Reading a nanobody's interface with Vibrio LafD

The starting design is a 125-residue nanobody (VHH) that the prediction cannot place confidently anywhere on its target, LafD from Vibrio. All structures and binding effects described here are computed, and none is an experimental result.

Target sequence: MESSPKVTSALLKRLTTCIEQATEQQNWDALKQLDMTMGNILRSHPNCLTERALRPDIEQLKLVHRKAFCALKKAACELEKKLENMQSEQERAQAYQLAMTMEY

Starting nanobody sequence: QVQLQESGGGLVQPGGSLRLSCAASGFTIKYMNMGWFRQAPGKEREFVAASISLYDSTNYADSVKGRFTISTDNAKNTVYLQMNSLNSGDTAVYYCAAQPAFSIFLRSPSSYQYWGQGTQVTVSS

Folding the sequences together gives this model.
Amino acid sequence: MESSPKVTSALLKRLTTCIEQATEQQNWDALKQLDMTMGNILRSHPNCLTERALRPDIEQLKLVHRKAFCALKKAACELEKKLENMQSEQERAQAYQLAMTMEY
Amino acid sequence: QVQLQESGGGLVQPGGSLRLSCAASGFTIKYMNMGWFRQAPGKEREFVAASISLYDSTNYADSVKGRFTISTDNAKNTVYLQMNSLNSGDTAVYYCAAQPAFSIFLRSPSSYQYWGQGTQVTVSS
Repeated sequence: MESSPKVTSALLKRLTTCIEQATEQQNWDALKQLDMTMGNILRSHPNCLTERALRPDIEQLKLVHRKAFCALKKAACELEKKLENMQSEQERAQAYQLAMTMEY
Repeated sequence: QVQLQESGGGLVQPGGSLRLSCAASGFTIKYMNMGWFRQAPGKEREFVAASISLYDSTNYADSVKGRFTISTDNAKNTVYLQMNSLNSGDTAVYYCAAQPAFSIFLRSPSSYQYWGQGTQVTVSS
């Protein structure tokens, strides 16, 4: 059965849950993949943001999206402080690799 | 045919101001986060500012906060960057970019799908 071209309440609820879980786990790679998925949805179906039937789901998605953004920013800031206190080049290199994950 | 076209760059003295414009065609900026990036010679492209469509809000790099203002005009499908109190560290090619509105990775160049050609801003006395 073909369902890929339509944005549904079920899809938005699933995305909301996945974003929430990835944020709690600080799984920035998963958030990056979810970000790409949402980008594809918006390019294909931009009017889903204003569709009346989807309004409650969109508002919930906005909430978890804002939480994810704040969590990413906080984590990146904390890592930046750690980098300032590191004395080892090896520790700094490892921390920079993690920080790059948080920015892409 | 998606296009982003920057304009308004030029030569300006320290302390001066410039206003950059970026006209979009082939898509509607209403459903996008619009961003500005810059690249100085020999450096990597760095984040400057983004307009966050979902919240009608903005995000700025620390180095430009309080001096630069991003804004959008959906009727003209255009994003702007007002740059005040310019100094030599602001000399760069400035790029306009677009990403989908739900993206949380505002500061990463790789998360932006559409890019302009850039406009040169030079701050010198």

Residues are numbered sequentially along each chain, with no antibody numbering scheme. Every change is in the nanobody, whose binding loops are CDR1, CDR2 and CDR3. Each variant is made from and compared with the parent, the best design up to that point.

1. By the model's estimate, does p.Ile104Val strengthen, weaken or preserve binding? It roughly preserves it. Valine shortens this CDR3 side chain by one carbon, but neither design has a reliable pose, so there are no contacts to compare. The parent stays.

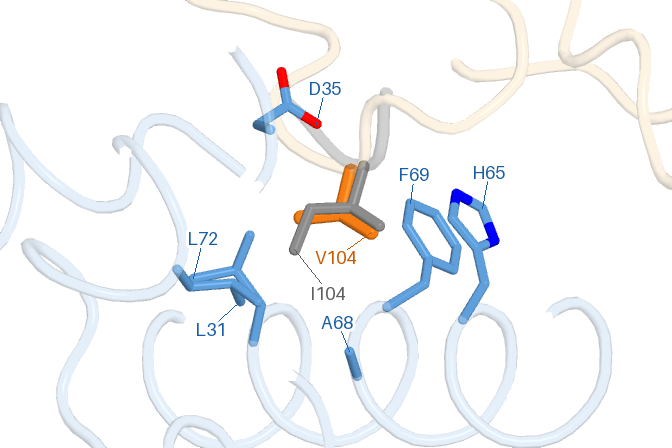
The p.Ile104Val site near target Asp35, His65 and Phe69, with the old side chain gray, the new one orange and target residues blue. The close-ups each come from a single predicted structure, whose polar contacts are dashed; the discussion ignores those that don't recur across predictions.

2. Would p.Ile52Tyr + p.Ser103Asn make a stronger or weaker candidate? Far stronger, the model suggests. A defined pose appears, with Tyr52 in CDR2 against target Phe69, while Asn103 in CDR3 packs on target Asp35 and hydrogen-bonds to its side chain and backbone. Pairing aromatic rings and offering an amide to an acid both make chemical sense, though neither change can be credited alone. This variant becomes the parent.

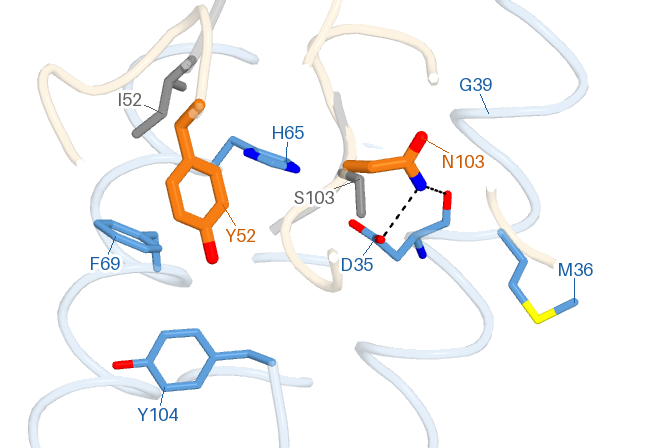
The p.Ile52Tyr + p.Ser103Asn sites with target Asp35, His65 and Phe69.

3. Is it fair to claim that p.Phe102Trp + p.Ile104Ser binds better than the parent? No, it is predicted to bind far worse. In the parent's CDR3, Phe102 nestles among target Met38, Leu42, Leu49, Leu61, Lys62 and His65, while Ile104 lies against target Leu31, His65, Ala68 and Phe69. The variant has no dependable pose. Tryptophan may crowd the first site, serine may leave the second underfilled, or both. The parent stays.

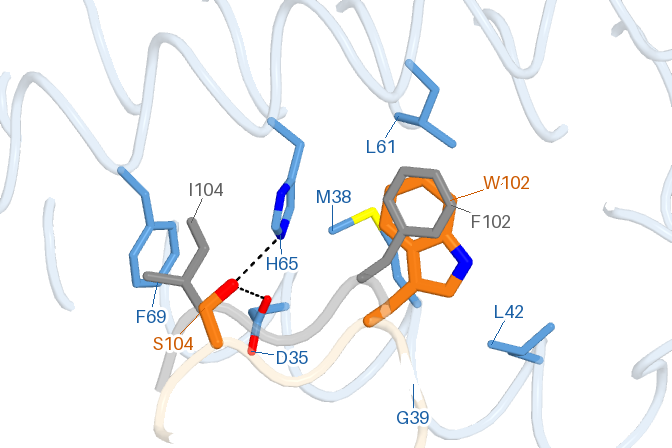
The p.Phe102Trp + p.Ile104Ser sites with target Met38, Leu42, His65 and Phe69.

4. Should we expect p.Tyr55Arg + p.Phe102Leu to boost binding? No, expect a steep decline. The parent's Tyr55, in CDR2, hydrogen-bonds to the side chain and backbone of target His65 and packs on target His65, Arg66 and Phe69. This ring and that of Phe102 are removed together, and the model can no longer place the nanobody. Either loss could be responsible, and neither change is kept.

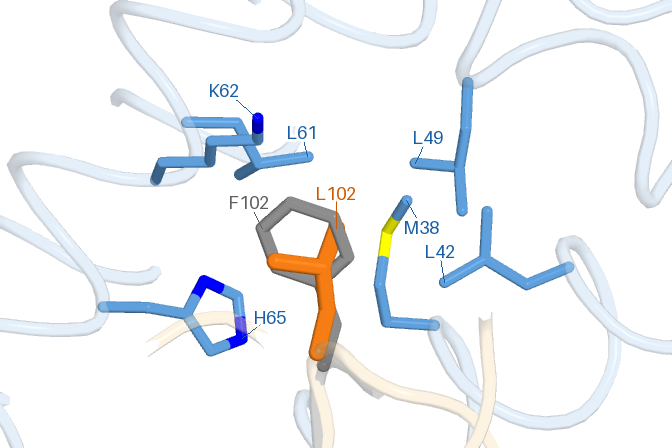
The p.Phe102Leu site with target Met38, Leu42, Leu49 and Leu61.

5. How does p.Ile104Val stack up against the current parent on predicted binding? Far behind it. Ile104 now has an interface to lose: it packs on target Leu31, His65, Ala68 and Phe69, and its backbone hydrogen-bonds to target Asp35. With valine the pose becomes uncertain, suggesting that isoleucine's extra carbon matters to the fit. The level result in variant 1 probably reflects the lack of any settled interface there. Ile104 stays.

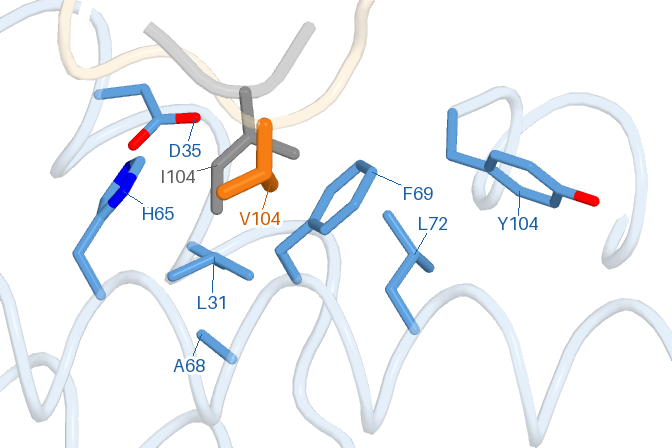
The p.Ile104Val site with target Leu31, His65, Ala68 and Phe69.

6. Does p.Leu106Ser reduce predicted affinity? Yes, it does. Leu106 in CDR3 only grazes target Tyr104, and serine makes no lasting contact. Elsewhere, the nanobody's Phe105 gains packing on target Ala68 and Phe69, but its Tyr52 and Tyr55 both leave Phe69, and Tyr55 loses its bond to the target His65 backbone. A nonpolar residue at 106 may help hold the loop in shape. Leu106 stays.

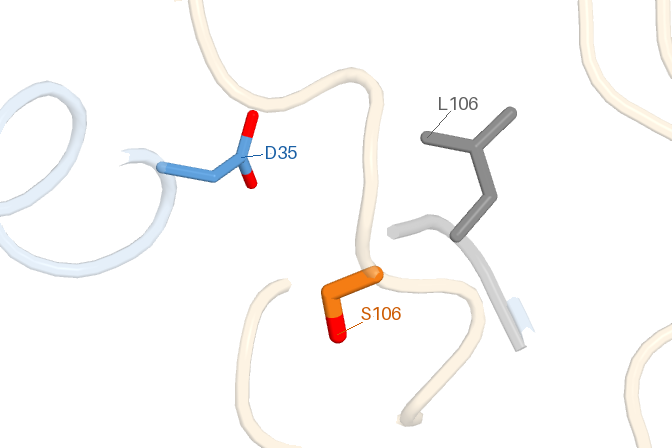
The p.Leu106Ser site with target Asp35.

7. What is the best estimate for p.Tyr52Arg + p.Tyr55Ser: is binding strengthened, weakened or preserved? Weakened, by this estimate. Arg52 still rests on target Phe69, but Ser55 keeps none of tyrosine's packing or hydrogen bonds. The nanobody's Ile104 also slips off target Ala68 and Phe69, while its Tyr114 picks up target Arg43. Serine's short reach is a plausible cause, though it is not tested separately. The parent stays.

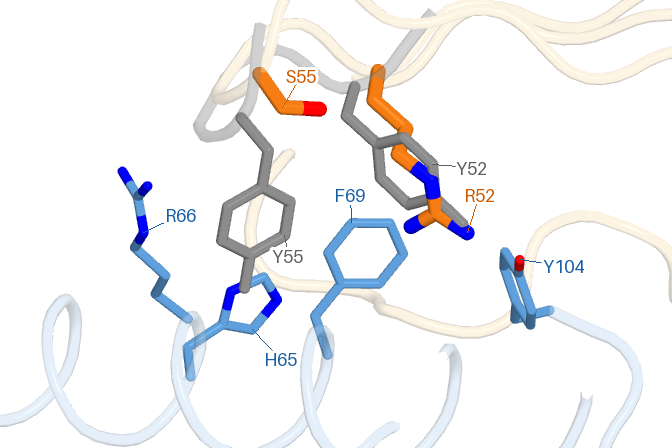
The p.Tyr52Arg + p.Tyr55Ser sites with target His65, Arg66 and Phe69.

8. Is p.Arg107Trp a stronger or weaker candidate for binding? Much weaker, according to the prediction. Arg107 in CDR3 lies along the target's last residues, Glu103 and Tyr104, and hydrogen-bonds to the Tyr104 backbone. With tryptophan, no convincing pose remains. A flexible, positive side chain probably suits this acidic chain end better than a rigid, neutral ring. Arg107 stays.

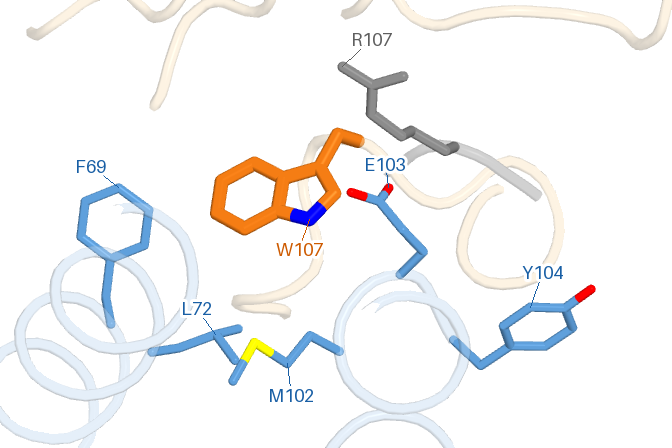
The p.Arg107Trp site with target Glu103 and Tyr104.

9. Does the claim that p.Tyr31Arg + p.Leu54Gly improves on the parent hold up? No, its computed binding is far worse. Tyr31 in CDR1 only brushes target Leu49 and Thr50, and Leu54 in CDR2 only brushes target Lys62 and Arg66, yet the variant loses its defined pose. Such light contacts do not explain so large a drop. The parent stays.

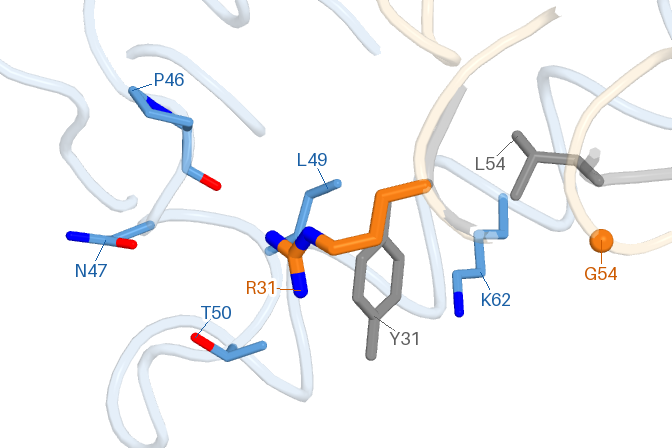
The p.Tyr31Arg + p.Leu54Gly sites, laid onto the parent's pose, with target Leu49, Thr50 and Lys62.

10. Should p.Met32Tyr be expected to boost binding? Yes, a boost is likely. Met32 in CDR1 has no consistent target contact, whereas tyrosine just reaches target Pro46. Aromatic rings often sit well against proline, but this touch is faint, and the nanobody's Ile104 loses its packing on target Leu31, so the contacts leave the gain largely unexplained. This variant becomes the parent.

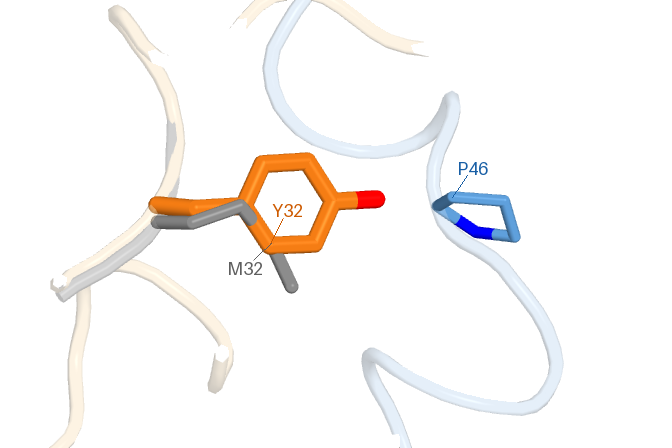
The p.Met32Tyr site with target Pro46.

11. With Tyr32 in place, how does p.Ile104Val compare with the parent on predicted binding? It falls far behind. This time a pose survives: valine keeps the backbone bond to target Asp35 and packing on His65 and Phe69, trading Ala68 for Leu31 and Leu72. The nanobody's Tyr52, Tyr55 and Asn103 gain contacts around target His65 and Arg66. However, its Phe102 leaves target Leu42, and its Tyr55 and Asn59 lose bonds to the backbones of target His65 and Tyr104, respectively. The shorter side chain seems to seat the interface differently, and Ile104 stays.

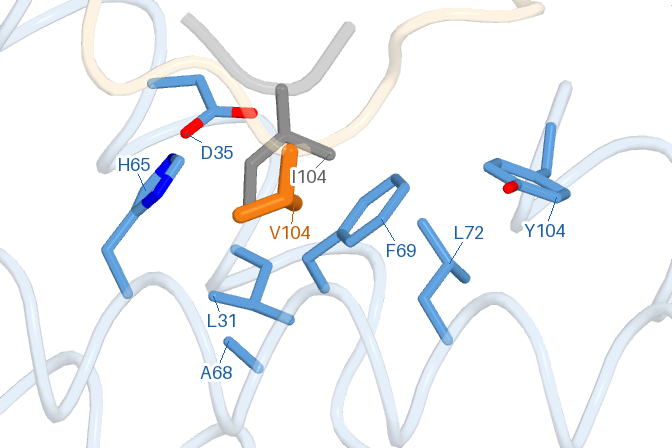
The p.Ile104Val site with target Leu31, His65, Phe69 and Leu72.

12. Does p.Tyr112Phe reduce affinity in the model? No, it leaves it about as it is. Neither ring at this CDR3 position stays in contact with the target, so the hydroxyl appears dispensable. New contacts elsewhere, including the nanobody's Pro100 against target Arg43, bring no clear benefit. The parent stays.

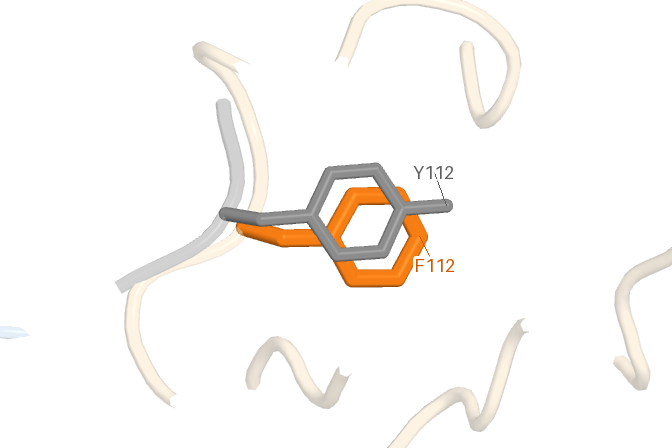
The p.Tyr112Phe site, with no target residue near enough to draw.

13. Is p.Leu54Gly estimated to strengthen, weaken or preserve binding? It greatly weakens it, by this estimate. Leu54 merely skims target Lys62, yet glycine alone is enough to unsettle the pose, as the pair in variant 9 did. Its extra backbone freedom may loosen CDR2 right beside Tyr55. Leu54 stays.

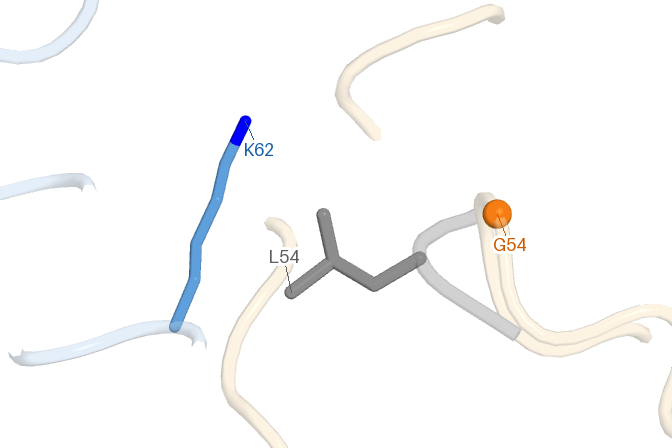
The p.Leu54Gly site with target Lys62.

14. On the Tyr32 parent, would p.Tyr55Arg + p.Phe102Leu be a stronger or weaker candidate? Far weaker, the model suggests. The parent still has Tyr55 bonded to target His65 and Phe102 in its largely hydrophobic pocket, and replacing both again leaves no trustworthy pose. Tyr32 does not rescue the pair, and the parent stays.

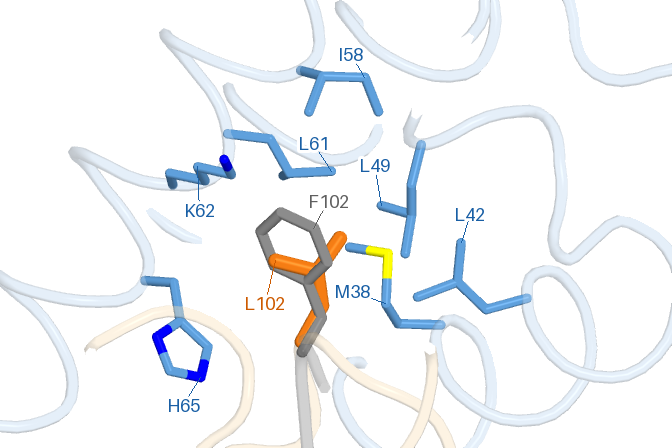
The p.Phe102Leu site with target Met38, Leu42, Leu61 and His65.

15. Can p.Asn103Leu + p.Ile104Arg be called a better binder than the parent? No, it is modelled as far worse, with no clear placement. Leucine's side chain cannot hydrogen-bond to target Asp35 as asparagine's does, and arginine brings a long, charged group where isoleucine packs on target His65, Ala68 and Phe69. Either mismatch could account for the result. The parent stays.

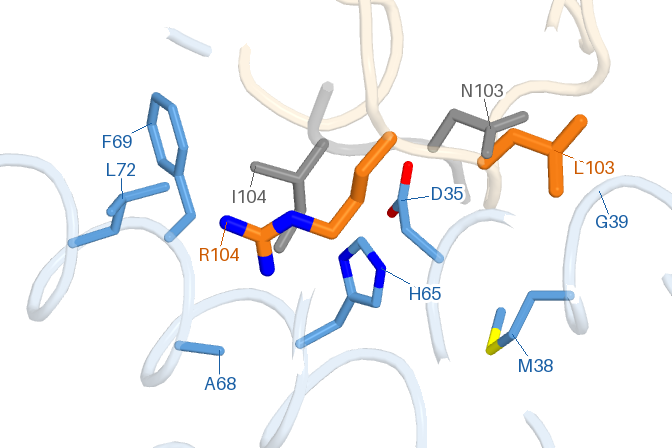
The p.Asn103Leu + p.Ile104Arg sites, laid onto the parent's pose, with target Asp35, Ala68 and Phe69.

16. Should we expect a boost from p.Ser57Gln + p.Phe102Tyr? No, expect a large decline. In CDR2, Ser57 hardly reaches target Phe69, whereas glutamine packs on it and hydrogen-bonds to target Lys73. Tyr102 keeps the backbone bond to target His65 but loses packing on Leu61 and His65. A hydroxyl may fit poorly in this oily pocket, though the pairing prevents a firm attribution. The parent stays.

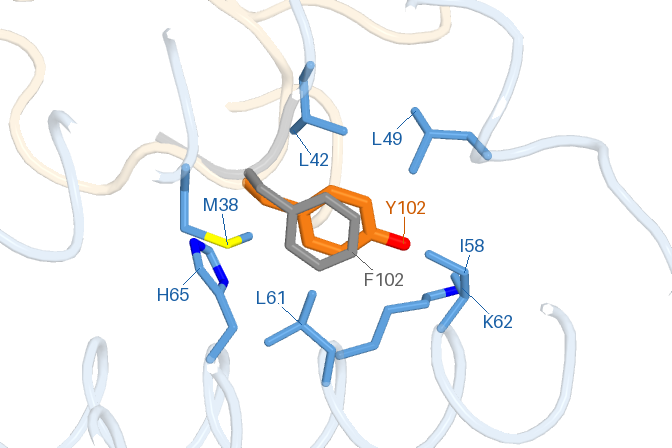
The p.Phe102Tyr site with target Leu42, Leu61 and His65.

17. Where does p.Phe105Leu stand against the parent on computed binding? Far behind. Phe105 in CDR3 spans target Leu31, Lys32, Asp35, Leu72, Glu103 and Tyr104, and its backbone bonds to Asp35. With leucine the model finds no secure pose. Hydrophobicity alone seems insufficient where a broad ring links the helices to the target's tail. Phe105 stays.

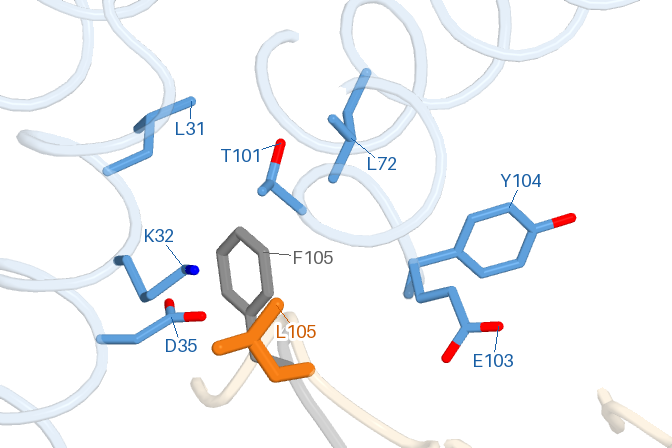
The p.Phe105Leu site with target Leu31, Lys32, Leu72 and Tyr104.

18. Does p.Leu106Val reduce predicted affinity? No, it raises it. Valine, like leucine, only grazes target Tyr104, but the nanobody's Ile104 regains its packing on target Leu31. Taken with the serine result, this suggests an indirect role, in which a compact, branched, nonpolar side chain helps position CDR3. This variant becomes the parent.

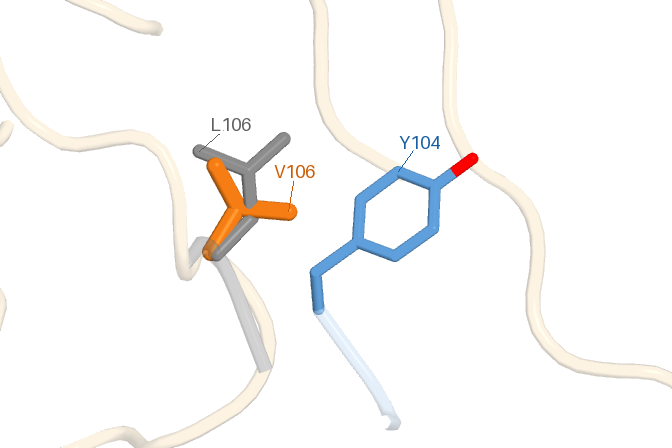
The p.Leu106Val site with target Tyr104.

19. By the model's estimate, does p.Tyr55Arg strengthen, weaken or preserve binding? It weakens it sharply. Arginine keeps a hydrogen bond to target His65 and packing on Phe69, but loses the bond to the His65 backbone and the packing on His65 and Arg66. The nanobody's Leu54 gains contact with target His65 without making up the difference. The missing ring, and perhaps a positive charge near target Arg66, may explain the drop. This change could have sufficed in variants 4 and 14, leaving the effect of p.Phe102Leu unknown. Tyr55 stays.

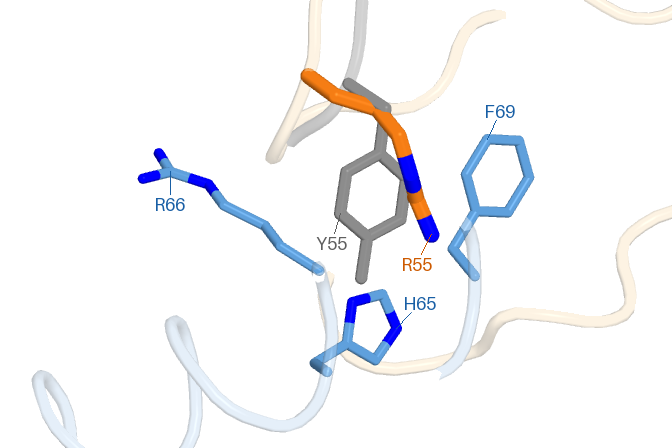
The p.Tyr55Arg site with target His65, Arg66 and Phe69.

The best design overall is variant 18, carrying p.Met32Tyr + p.Ile52Tyr + p.Ser103Asn + p.Leu106Val. It is predicted to bind far better than the starting design, with moderate confidence in the modelled interface.

Final nanobody sequence: QVQLQESGGGLVQPGGSLRLSCAASGFTIKYYNMGWFRQAPGKEREFVAASYSLYDSTNYADSVKGRFTISTDNAKNTVYLQMNSLNSGDTAVYYCAAQPAFNIFVRSPSSYQYWGQGTQVTVSS

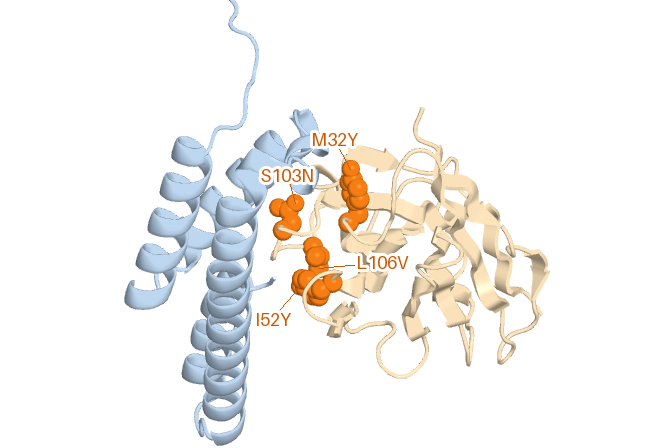
The whole final complex, with the target pale blue, the nanobody pale orange and side chains that differ from the start as orange spheres.

The predictions favor a binder whose CDR3 lies against LafD's helices and reaches its tail. Phe102 fills the pocket around target Met38, Leu42, Leu49 and Leu61, and every replacement tried fares much worse, though always alongside another change. Asn103 offers an amide to target Asp35, which also bonds to the backbones of the nanobody's Ile104 and Phe105. Position 104 favors isoleucine's full length and 105 an aromatic ring. Position 107 favors arginine, which forms a salt bridge with target Glu103 in the final design.

In CDR2, the predictions favor Tyr55, which combines packing with hydrogen bonds at target His65, while Tyr52 joins it against target Phe69. At the margins they prefer tyrosine at nanobody position 32, leucine at 54 and valine at 106, and are indifferent between tyrosine and phenylalanine at 112. They argue against shrinking Ile104 or Phe105, replacing Tyr55 with arginine or Arg107 with tryptophan, and placing glycine at 54 or serine at 106, where even a lightly touching residue seems to support the interface.